Mutating a nanobody against an anti-sigma factor antagonist

The target was an anti-sigma factor antagonist from Planctomycetia, possibly a single domain of it: MTNTKRIDVSESASVTVVRFKDSKIIDPESIQELGAELFDLIEQDDRKKLVLNFSDIEFLSSAALGKLITFDKKAKRAGSRLILTNISPEIFQVFAITNLDKLFEIKDTEADGLAVL

The starting nanobody, numbered sequentially along its chain, was: QVQLVESGGGLVQAGGSLRLSCAASRRLPNLLIMAWFRQAPGKEREFVAKIIVLLGETTYGDSVKGRFTISRDKGKNTVYLQMDSLKPEDTAVYYCAALESVYVGGRSYLYDYWGQGTQVTVSS

The predicted pose of the binder on its target:
Amino acid sequence: MTNTKRIDVSESASVTVVRFKDSKIIDPESIQELGAELFDLIEQDDRKKLVLNFSDIEFLSSAALGKLITFDKKAKRAGSRLILTNISPEIFQVFAITNLDKLFEIKDTEADGLAVL
Amino acid sequence: QVQLVESGGGLVQAGGSLRLSCAASRRLPNLLIMAWFRQAPGKEREFVAKIIVLLGETTYGDSVKGRFTISRDKGKNTVYLQMDSLKPEDTAVYYCAALESVYVGGRSYLYDYWGQGTQVTVSS
Repeated sequence: MTNTKRIDVSESASVTVVRFKDSKIIDPESIQELGAELFDLIEQDDRKKLVLNFSDIEFLSSAALGKLITFDKKAKRAGSRLILTNISPEIFQVFAITNLDKLFEIKDTEADGLAVL
Repeated sequence: QVQLVESGGGLVQAGGSLRLSCAASRRLPNLLIMAWFRQAPGKEREFVAKIIVLLGETTYGDSVKGRFTISRDKGKNTVYLQMDSLKPEDTAVYYCAALESVYVGGRSYLYDYWGQGTQVTVSS
């Protein structure tokens, strides 16, 4: 399997589990790479059950949030189910104030996400 | 750093309208939220309206819902507050606020930048 630059991809009980390699993704090129790697999971690999684990994330920019929104739209159109997990309280405030907590399916832990997939 | 500059305040009769503008001194490429708050003398600062940049969604305080409209000019990073059917109770200093990205463990308050405020006075 080819390793990606921005994400780590593994499988657990037929669910694709994604971890982020960087705690902060700030520059535009890294954000574009992140987006492309996420989109490929749907568009190239046709992954149907996905968990994005945020335990390694310390910073989340507007541009990265935009990629996550696009990723969620692509997943929904393809019939895939995406769950976000392990979001720190500080980062969750961003989701809450931006109403992204109502857009995304969010669970406390990776185990919780796996349990409903 | 970043300055937010409000304009459009002034004196207006009850039932009248005003349009406030807020412009940032530079581009805010990571902008998440633009918001309006107000503070009347002797009162706590009150939320008026916000626009969530990524979703284009708007939220209003209960006291202004249906009368005020927030909007944004994407090309200029300018936010507006259209205030219709103004009441004496709307008299306050109106502040623009902006939120950019958030770091884990770094913040004790929500908005990063605040304007100096513009006075709106609504006469009986």

All structures and binding outcomes here were estimated by computation, and none was measured.

We began with Leu32Tyr, in the nanobody's CDR1, where the leucine rested against Ser62 in a target helix. The result was a predicted loss relative to the starting design, which remained the running best. The mutant could not be placed on the target with confidence, so it offered no contacts to interpret. Possibly the broad ring and its hydroxyl fitted poorly in a space that suited leucine.

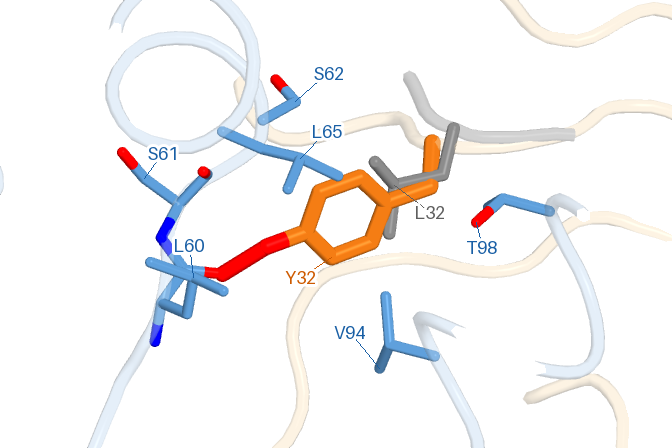
Leu32Tyr near target Ser62, Leu65, Val94 and Thr98, with the old side chain in gray, the new one in orange and the target's residues in blue. These views use one predicted model apiece and draw its polar contacts as dashes; some don't hold up in repeat predictions, and the text doesn't count them.

Two positions along CDR1 came Met34Trp, replacing a methionine that had no stable contact with the target. The predicted effect was positive, and this mutant became the running best. The tryptophan made no stable contact either, so the interface did not explain the gain. This position usually faces into a nanobody's core, where a larger side chain might have changed how the loop was supported.

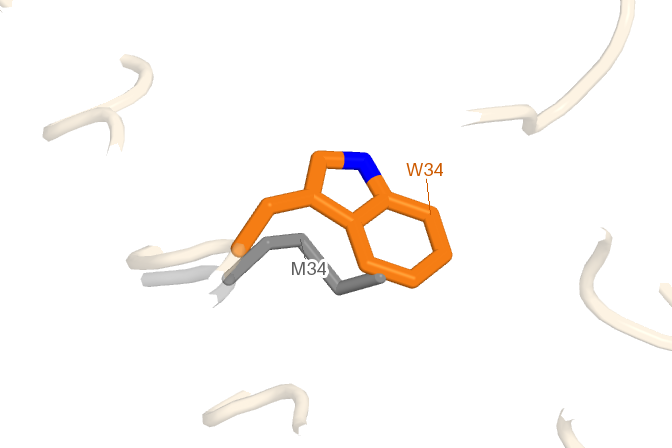
Met34Trp, with no target residue near enough to be drawn.

With Trp34 carried forward, we moved to CDR3 and Gly105Pro. The glycine only grazed the target's Glu90. Predicted binding was essentially unchanged, and the mutation was not kept. Proline had no lasting contact of its own. Nearby, the nanobody's Ser101 and Tyr103 came away from target Phe59, while Tyr103 picked up Glu90. The loop apparently accommodated the stiffer backbone by trading contacts, with no net benefit.

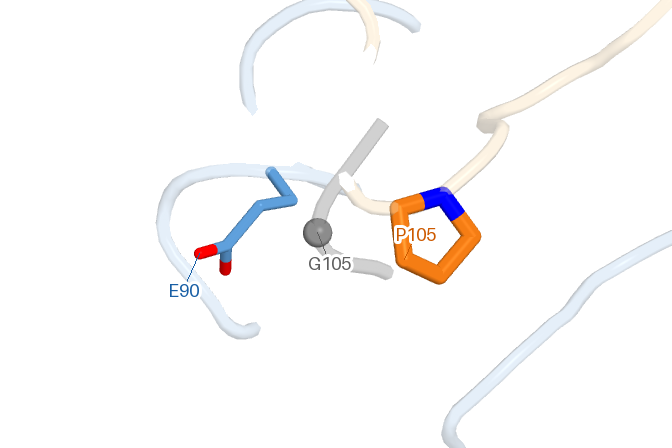
Gly105Pro beside the target's Glu90.

In CDR2, Leu54Arg replaced a leucine that lay against Leu65 and Ile69 on a target helix. This brought a large predicted loss against the running best, and no reliable binding arrangement emerged. Those target side chains form a hydrocarbon surface, which leucine can shield from water. Arginine likely suited it badly, being both longer and charged.

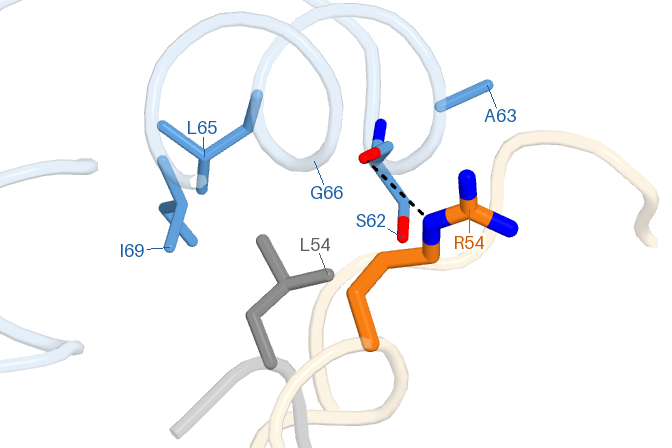
Leu54Arg beside target Ser62, Leu65, Gly66 and Ile69.

Leu110Thr put a smaller, more polar residue in CDR3, where the leucine had leaned on target Ile97. The predicted effect was neutral, so the running best stood. Threonine had no consistent contact with the target, and the nanobody's Val102 lost touch with target Ile91, but its Tyr109 settled against target Gln93. Either the leucine's contact was worth little, or the new one made up for it.

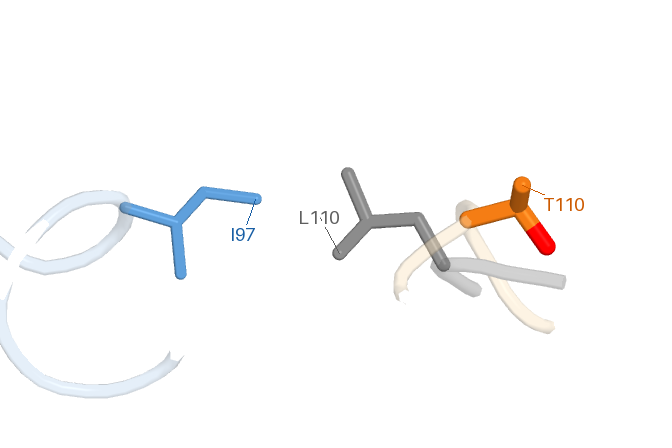
Leu110Thr next to the target's Ile97.

Back in CDR2, Leu55Ile exchanged one isomer for another at a position touching the target's Asn99 and Leu100. It produced a predicted loss, and leucine stayed. The model could not settle on a trustworthy complex for this mutant. Since the two residues have the same size and similar hydrophobicity, shape was the likely issue: isoleucine branches closer to the backbone, which changes both its reach and the loop conformations it prefers.

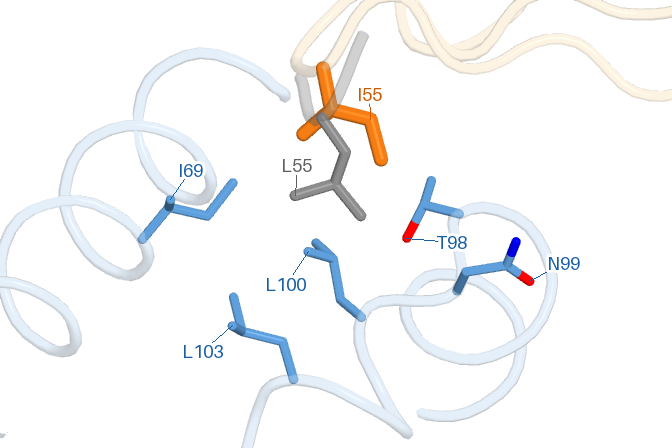
Leu55Ile among target Ile69, Thr98, Asn99, Leu100 and Leu103.

Asp112Lys reversed a charge near the end of CDR3, at an aspartate with no regular target contact. A large predicted gain made this the running best, now carrying both Trp34 and Lys112. The lysine had no regular contact either, but the nanobody shifted on the target. Its Asn30 came to lie against target Phe59 and Ser61 and formed a hydrogen bond to the backbone of Ser62. In exchange, the nanobody's Leu32 left Ser62, its Ile33 left Thr98, and its Lys50 gave up a hydrogen bond to the backbone of Ile97. The effect therefore seemed indirect, perhaps through the conformation of CDR3, though the contacts did not reveal why the shift occurred.

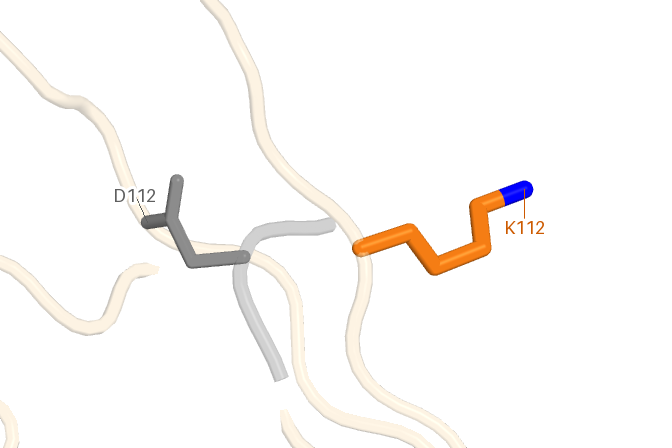
Asp112Lys, with no target residue within drawing range.

On that background came Leu31Thr in CDR1, where the leucine now only brushed target Ser62. The predicted effect was strongly negative. Threonine brushed the same serine, but neighboring Asn30 lost its hold on Phe59, Ser61 and the Ser62 backbone. The nanobody's Leu32 returned to Ser62, while its Val102 and Val104 met target Val94 and Glu58. Leu31 may thus have mattered by shaping the loop that presented Asn30.

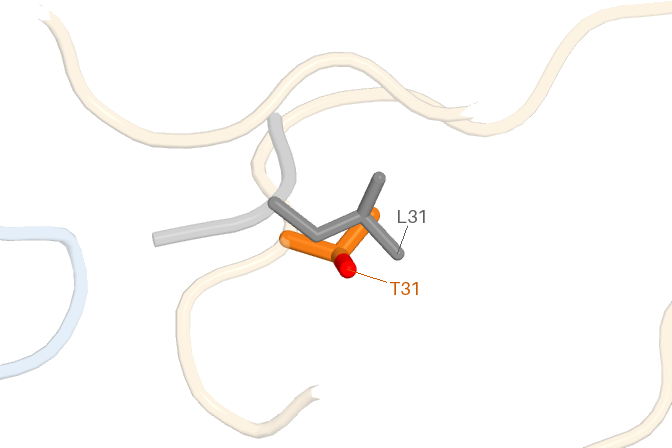
Leu31Thr, shown without target residues because none lay close enough.

Leu32Val shortened a CDR1 side chain that, in the running best, nestled against the target's helical residues Val94 and Thr98. A large predicted loss followed, with no dependable placement of the nanobody. Valine is still hydrophobic, but it may have been too short to reach that surface. Together with the earlier tyrosine mutant, this suggested a fairly narrow preference for leucine's size and shape.

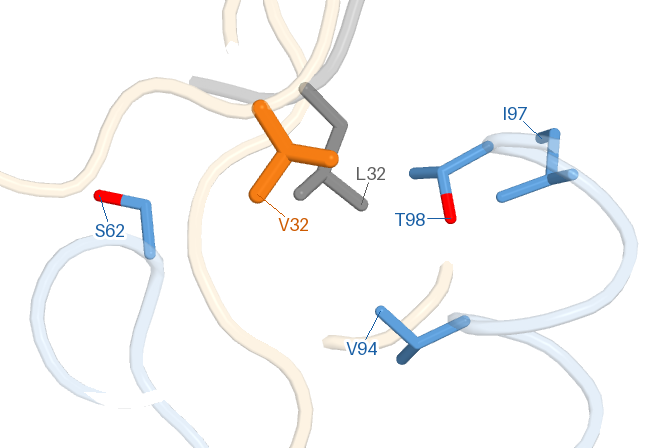
Leu32Val facing target Ser62, Val94, Ile97 and Thr98.

Asn30His changed the CDR1 residue that touched target Phe59 and Ser61 and hydrogen-bonded to the Ser62 backbone. Here the predicted loss was large. Histidine kept only the Phe59 contact, and the nanobody moved, bringing its Leu32 against Ser62. Over in CDR3, Tyr103 lost its packing and hydrogen bond with target Glu58, and Arg107 lost a salt bridge to target Glu90. Histidine can form hydrogen bonds, but its ring probably could not reproduce the geometry of asparagine's small amide.

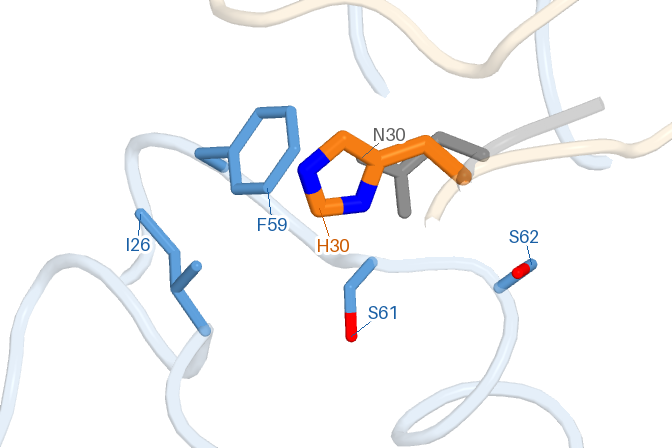
Asn30His with target Ile26, Phe59, Ser61 and Ser62.

Val102Leu lengthened a CDR3 side chain that made only glancing contact with target Phe59. Its predicted effect was negative, by a wide margin. The leucine did pack against Phe59, and the nanobody's Leu32 and Val104 gained contacts with target Ser62 and Val94. However, Asn30 again lost Phe59, Ser61 and its hydrogen bond to Ser62. The added bulk may have disturbed the seating of CDR1, costing more than the new packing returned.

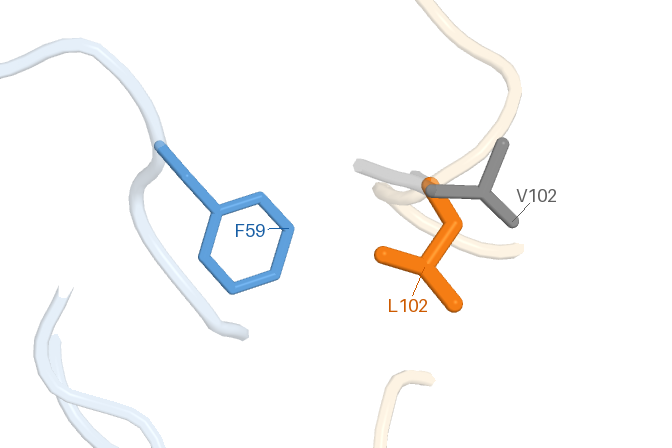
Val102Leu alongside the target's Phe59.

Leu54Glu returned to the CDR2 leucine that covered target Leu65 and Ile69, this time with a negative charge. Compared with the running best, it gave a large predicted loss, and its position on the target was left uncertain. A carboxylate is costly to remove from water, and these nonpolar side chains could offer it nothing in return. Since arginine had also fared badly, the sign of the charge did not seem to be the issue.

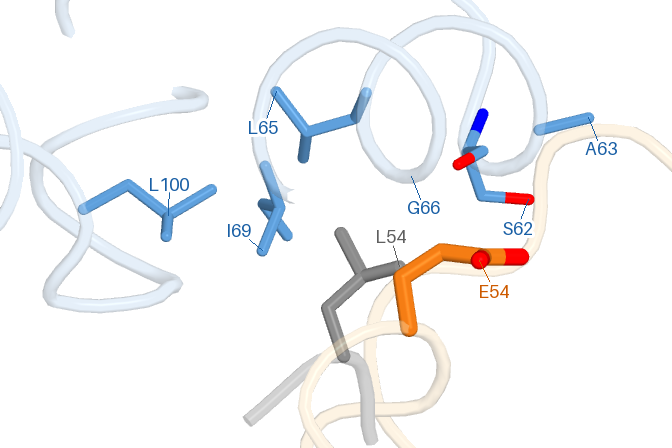
Leu54Glu near target Ser62, Leu65, Gly66, Ile69 and Leu100.

Tyr103Pro replaced a CDR3 tyrosine that spread across the target's loop residues Lys24, Glu58 and Phe59 and also hydrogen-bonded to Glu58. The predicted effect was negative. Proline held on to Phe59 alone. Its small ring presumably could not span the neighboring residues, and it had no hydroxyl to offer the glutamate.

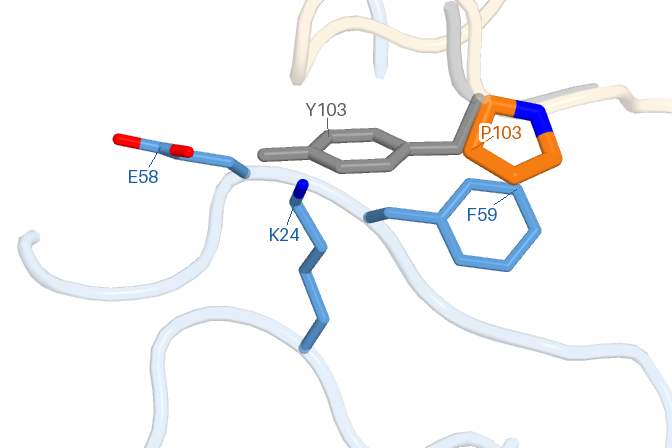
Tyr103Pro opposite target Lys24, Glu58 and Phe59.

Tyr103Gln put a flexible polar side chain in place of the same ring, with its contacts to Lys24, Glu58 and Phe59. The mutant showed a large predicted loss. Glutamine touched Phe59 and hydrogen-bonded to Lys24. The nanobody's Ser101 gained packing with Phe59 and a hydrogen bond to the target's Leu60 backbone, and its Val104 paired backbone to backbone with Glu58. Yet the Asn30 bond to target Ser62 and the Arg107 salt bridge to target Glu90 disappeared. The new hydrogen bonds apparently could not replace the arrangement that tyrosine supported.

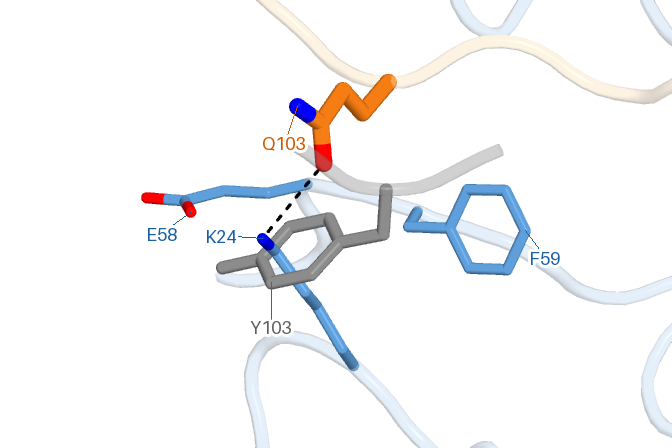
Tyr103Gln with target Lys24, Glu58 and Phe59, the earlier nanobody superimposed on the mutant's pose.

Leu54Tyr placed an uncharged aromatic residue where the CDR2 leucine met target Leu65 and Ile69. The outcome was a large predicted loss, and no convincing complex was found. Avoiding charge was evidently not enough. Taken with arginine and glutamate, tyrosine suggested that this helical surface favored a compact, wholly nonpolar side chain, although bulk and polarity could not be separated as causes.

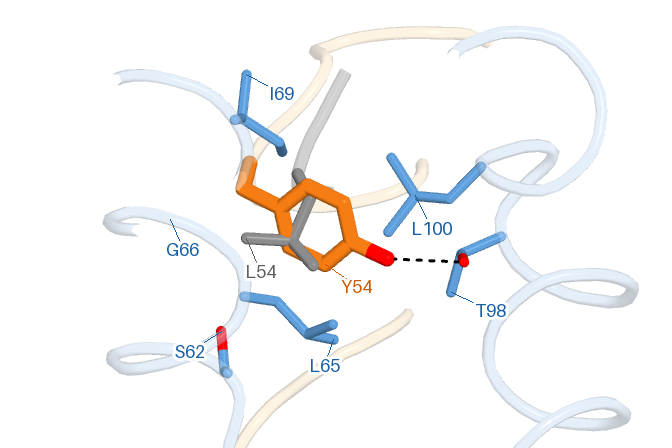
Leu54Tyr among target Ser62, Leu65, Gly66, Ile69, Thr98 and Leu100.

Leu32Gln brought an amide of roughly leucine's size to the CDR1 position resting on target Val94 and Thr98. The predicted effect was strongly negative, and the binding arrangement could not be resolved with confidence. Glutamine had the length that valine lacked, but it would probably have pressed a polar group against a largely nonpolar surface. Across tyrosine, valine and glutamine, the position seemed to need both leucine's shape and its hydrocarbon character.

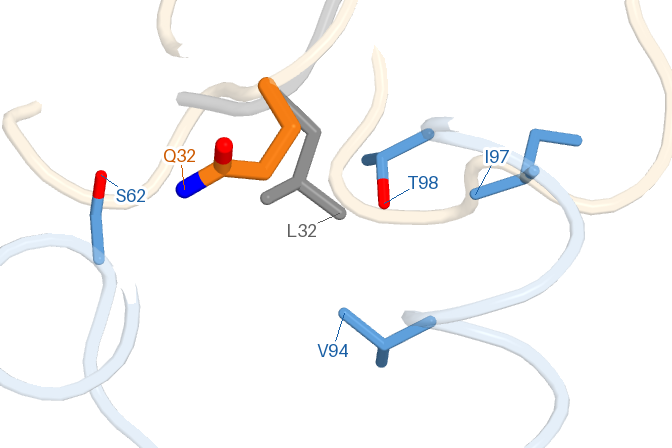
Leu32Gln laid onto the earlier design's pose, near target Ser62, Val94, Ile97 and Thr98.

Tyr103Ala trimmed to a methyl group the CDR3 side chain that covered target Lys24, Glu58 and Phe59. This mutation carried a large predicted loss. Alanine, like proline, retained only Phe59. All three replacements had kept that contact and still fallen behind, which pointed to the tyrosine's wider coverage and its hydrogen bond to Glu58 as the valuable features. The contacts did not explain why proline cost less than alanine.

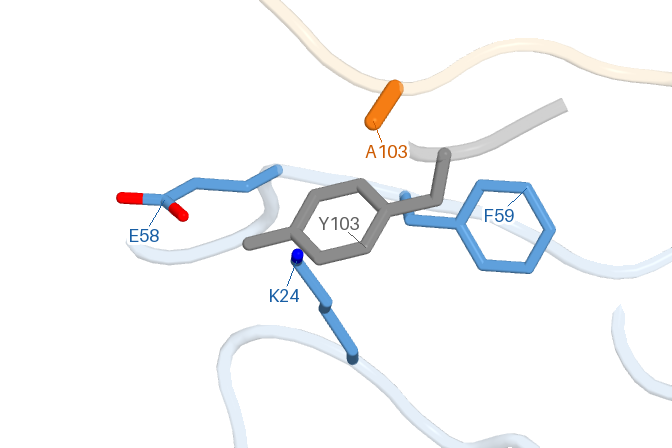
Tyr103Ala in front of target Lys24, Glu58 and Phe59.

Ile52Asp introduced a charge in CDR2, where isoleucine sat against the target's Thr98 and Asn99. The predicted loss was large, leaving the running best in place. Aspartate made only faint contact with Thr98 and no longer packed on Asn99, although the nanobody's Leu54 gained a contact with Thr98. Both target residues are polar, but what the site seemed to reward was close packing, which a short, water-seeking carboxylate supplied poorly.

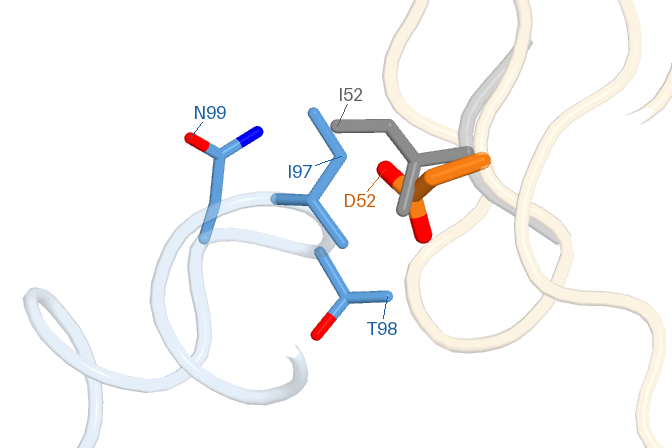
Ile52Asp beside target Ile97, Thr98 and Asn99.

The best design overall was the double mutant carrying Met34Trp and Asp112Lys. It showed a large predicted gain over the start, and its interface was modelled with confidence.

Its sequence was: QVQLVESGGGLVQAGGSLRLSCAASRRLPNLLIWAWFRQAPGKEREFVAKIIVLLGETTYGDSVKGRFTISRDKGKNTVYLQMDSLKPEDTAVYYCAALESVYVGGRSYLYKYWGQGTQVTVSS

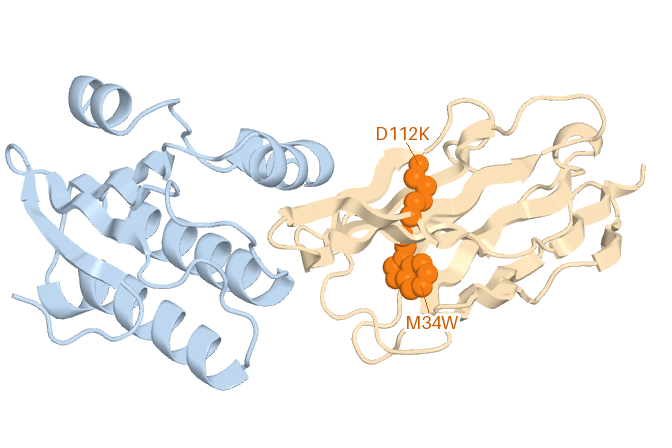
The whole final complex, with the target in pale blue, the nanobody in pale orange, and the changed side chains, Trp34 and Lys112, as orange spheres.

So what did this target want from a binder? On its helices and the adjoining Asn99, the predictions favored closely fitted aliphatic side chains: the nanobody's Leu54 on Leu65 and Ile69, Leu32 on Val94 and Thr98, Ile52 on Thr98 and Asn99, and Leu55 on Asn99 and Leu100. Around the target's other loop residues, they favored packing combined with a well-placed hydrogen bond, from the small amide of Asn30 to the Ser62 backbone and from the broad ring of Tyr103 to Glu58, with both resting on Phe59.

The final model also had the nanobody's Ile33 and Leu99 on target Ile97, its Glu57 hydrogen-bonded to Asn99, and its Arg107 paired with Glu90, though none of these positions was mutated to test its worth. Nanobody positions 105 and 110 tolerated the changes tried on an earlier background.

The predictions argued against charge at nanobody positions 52 and 54, against departing from leucine at 32, 54 or 55, even for a close relative, and against giving up the ring at 103. They also disfavored changes that dislodged Asn30, whether directly or from positions 31 and 102, even when new contacts appeared elsewhere. And they favored Trp34 and Lys112, neither of which held steady contact with the target, suggesting that how the loops were presented mattered along with the side chains they carried.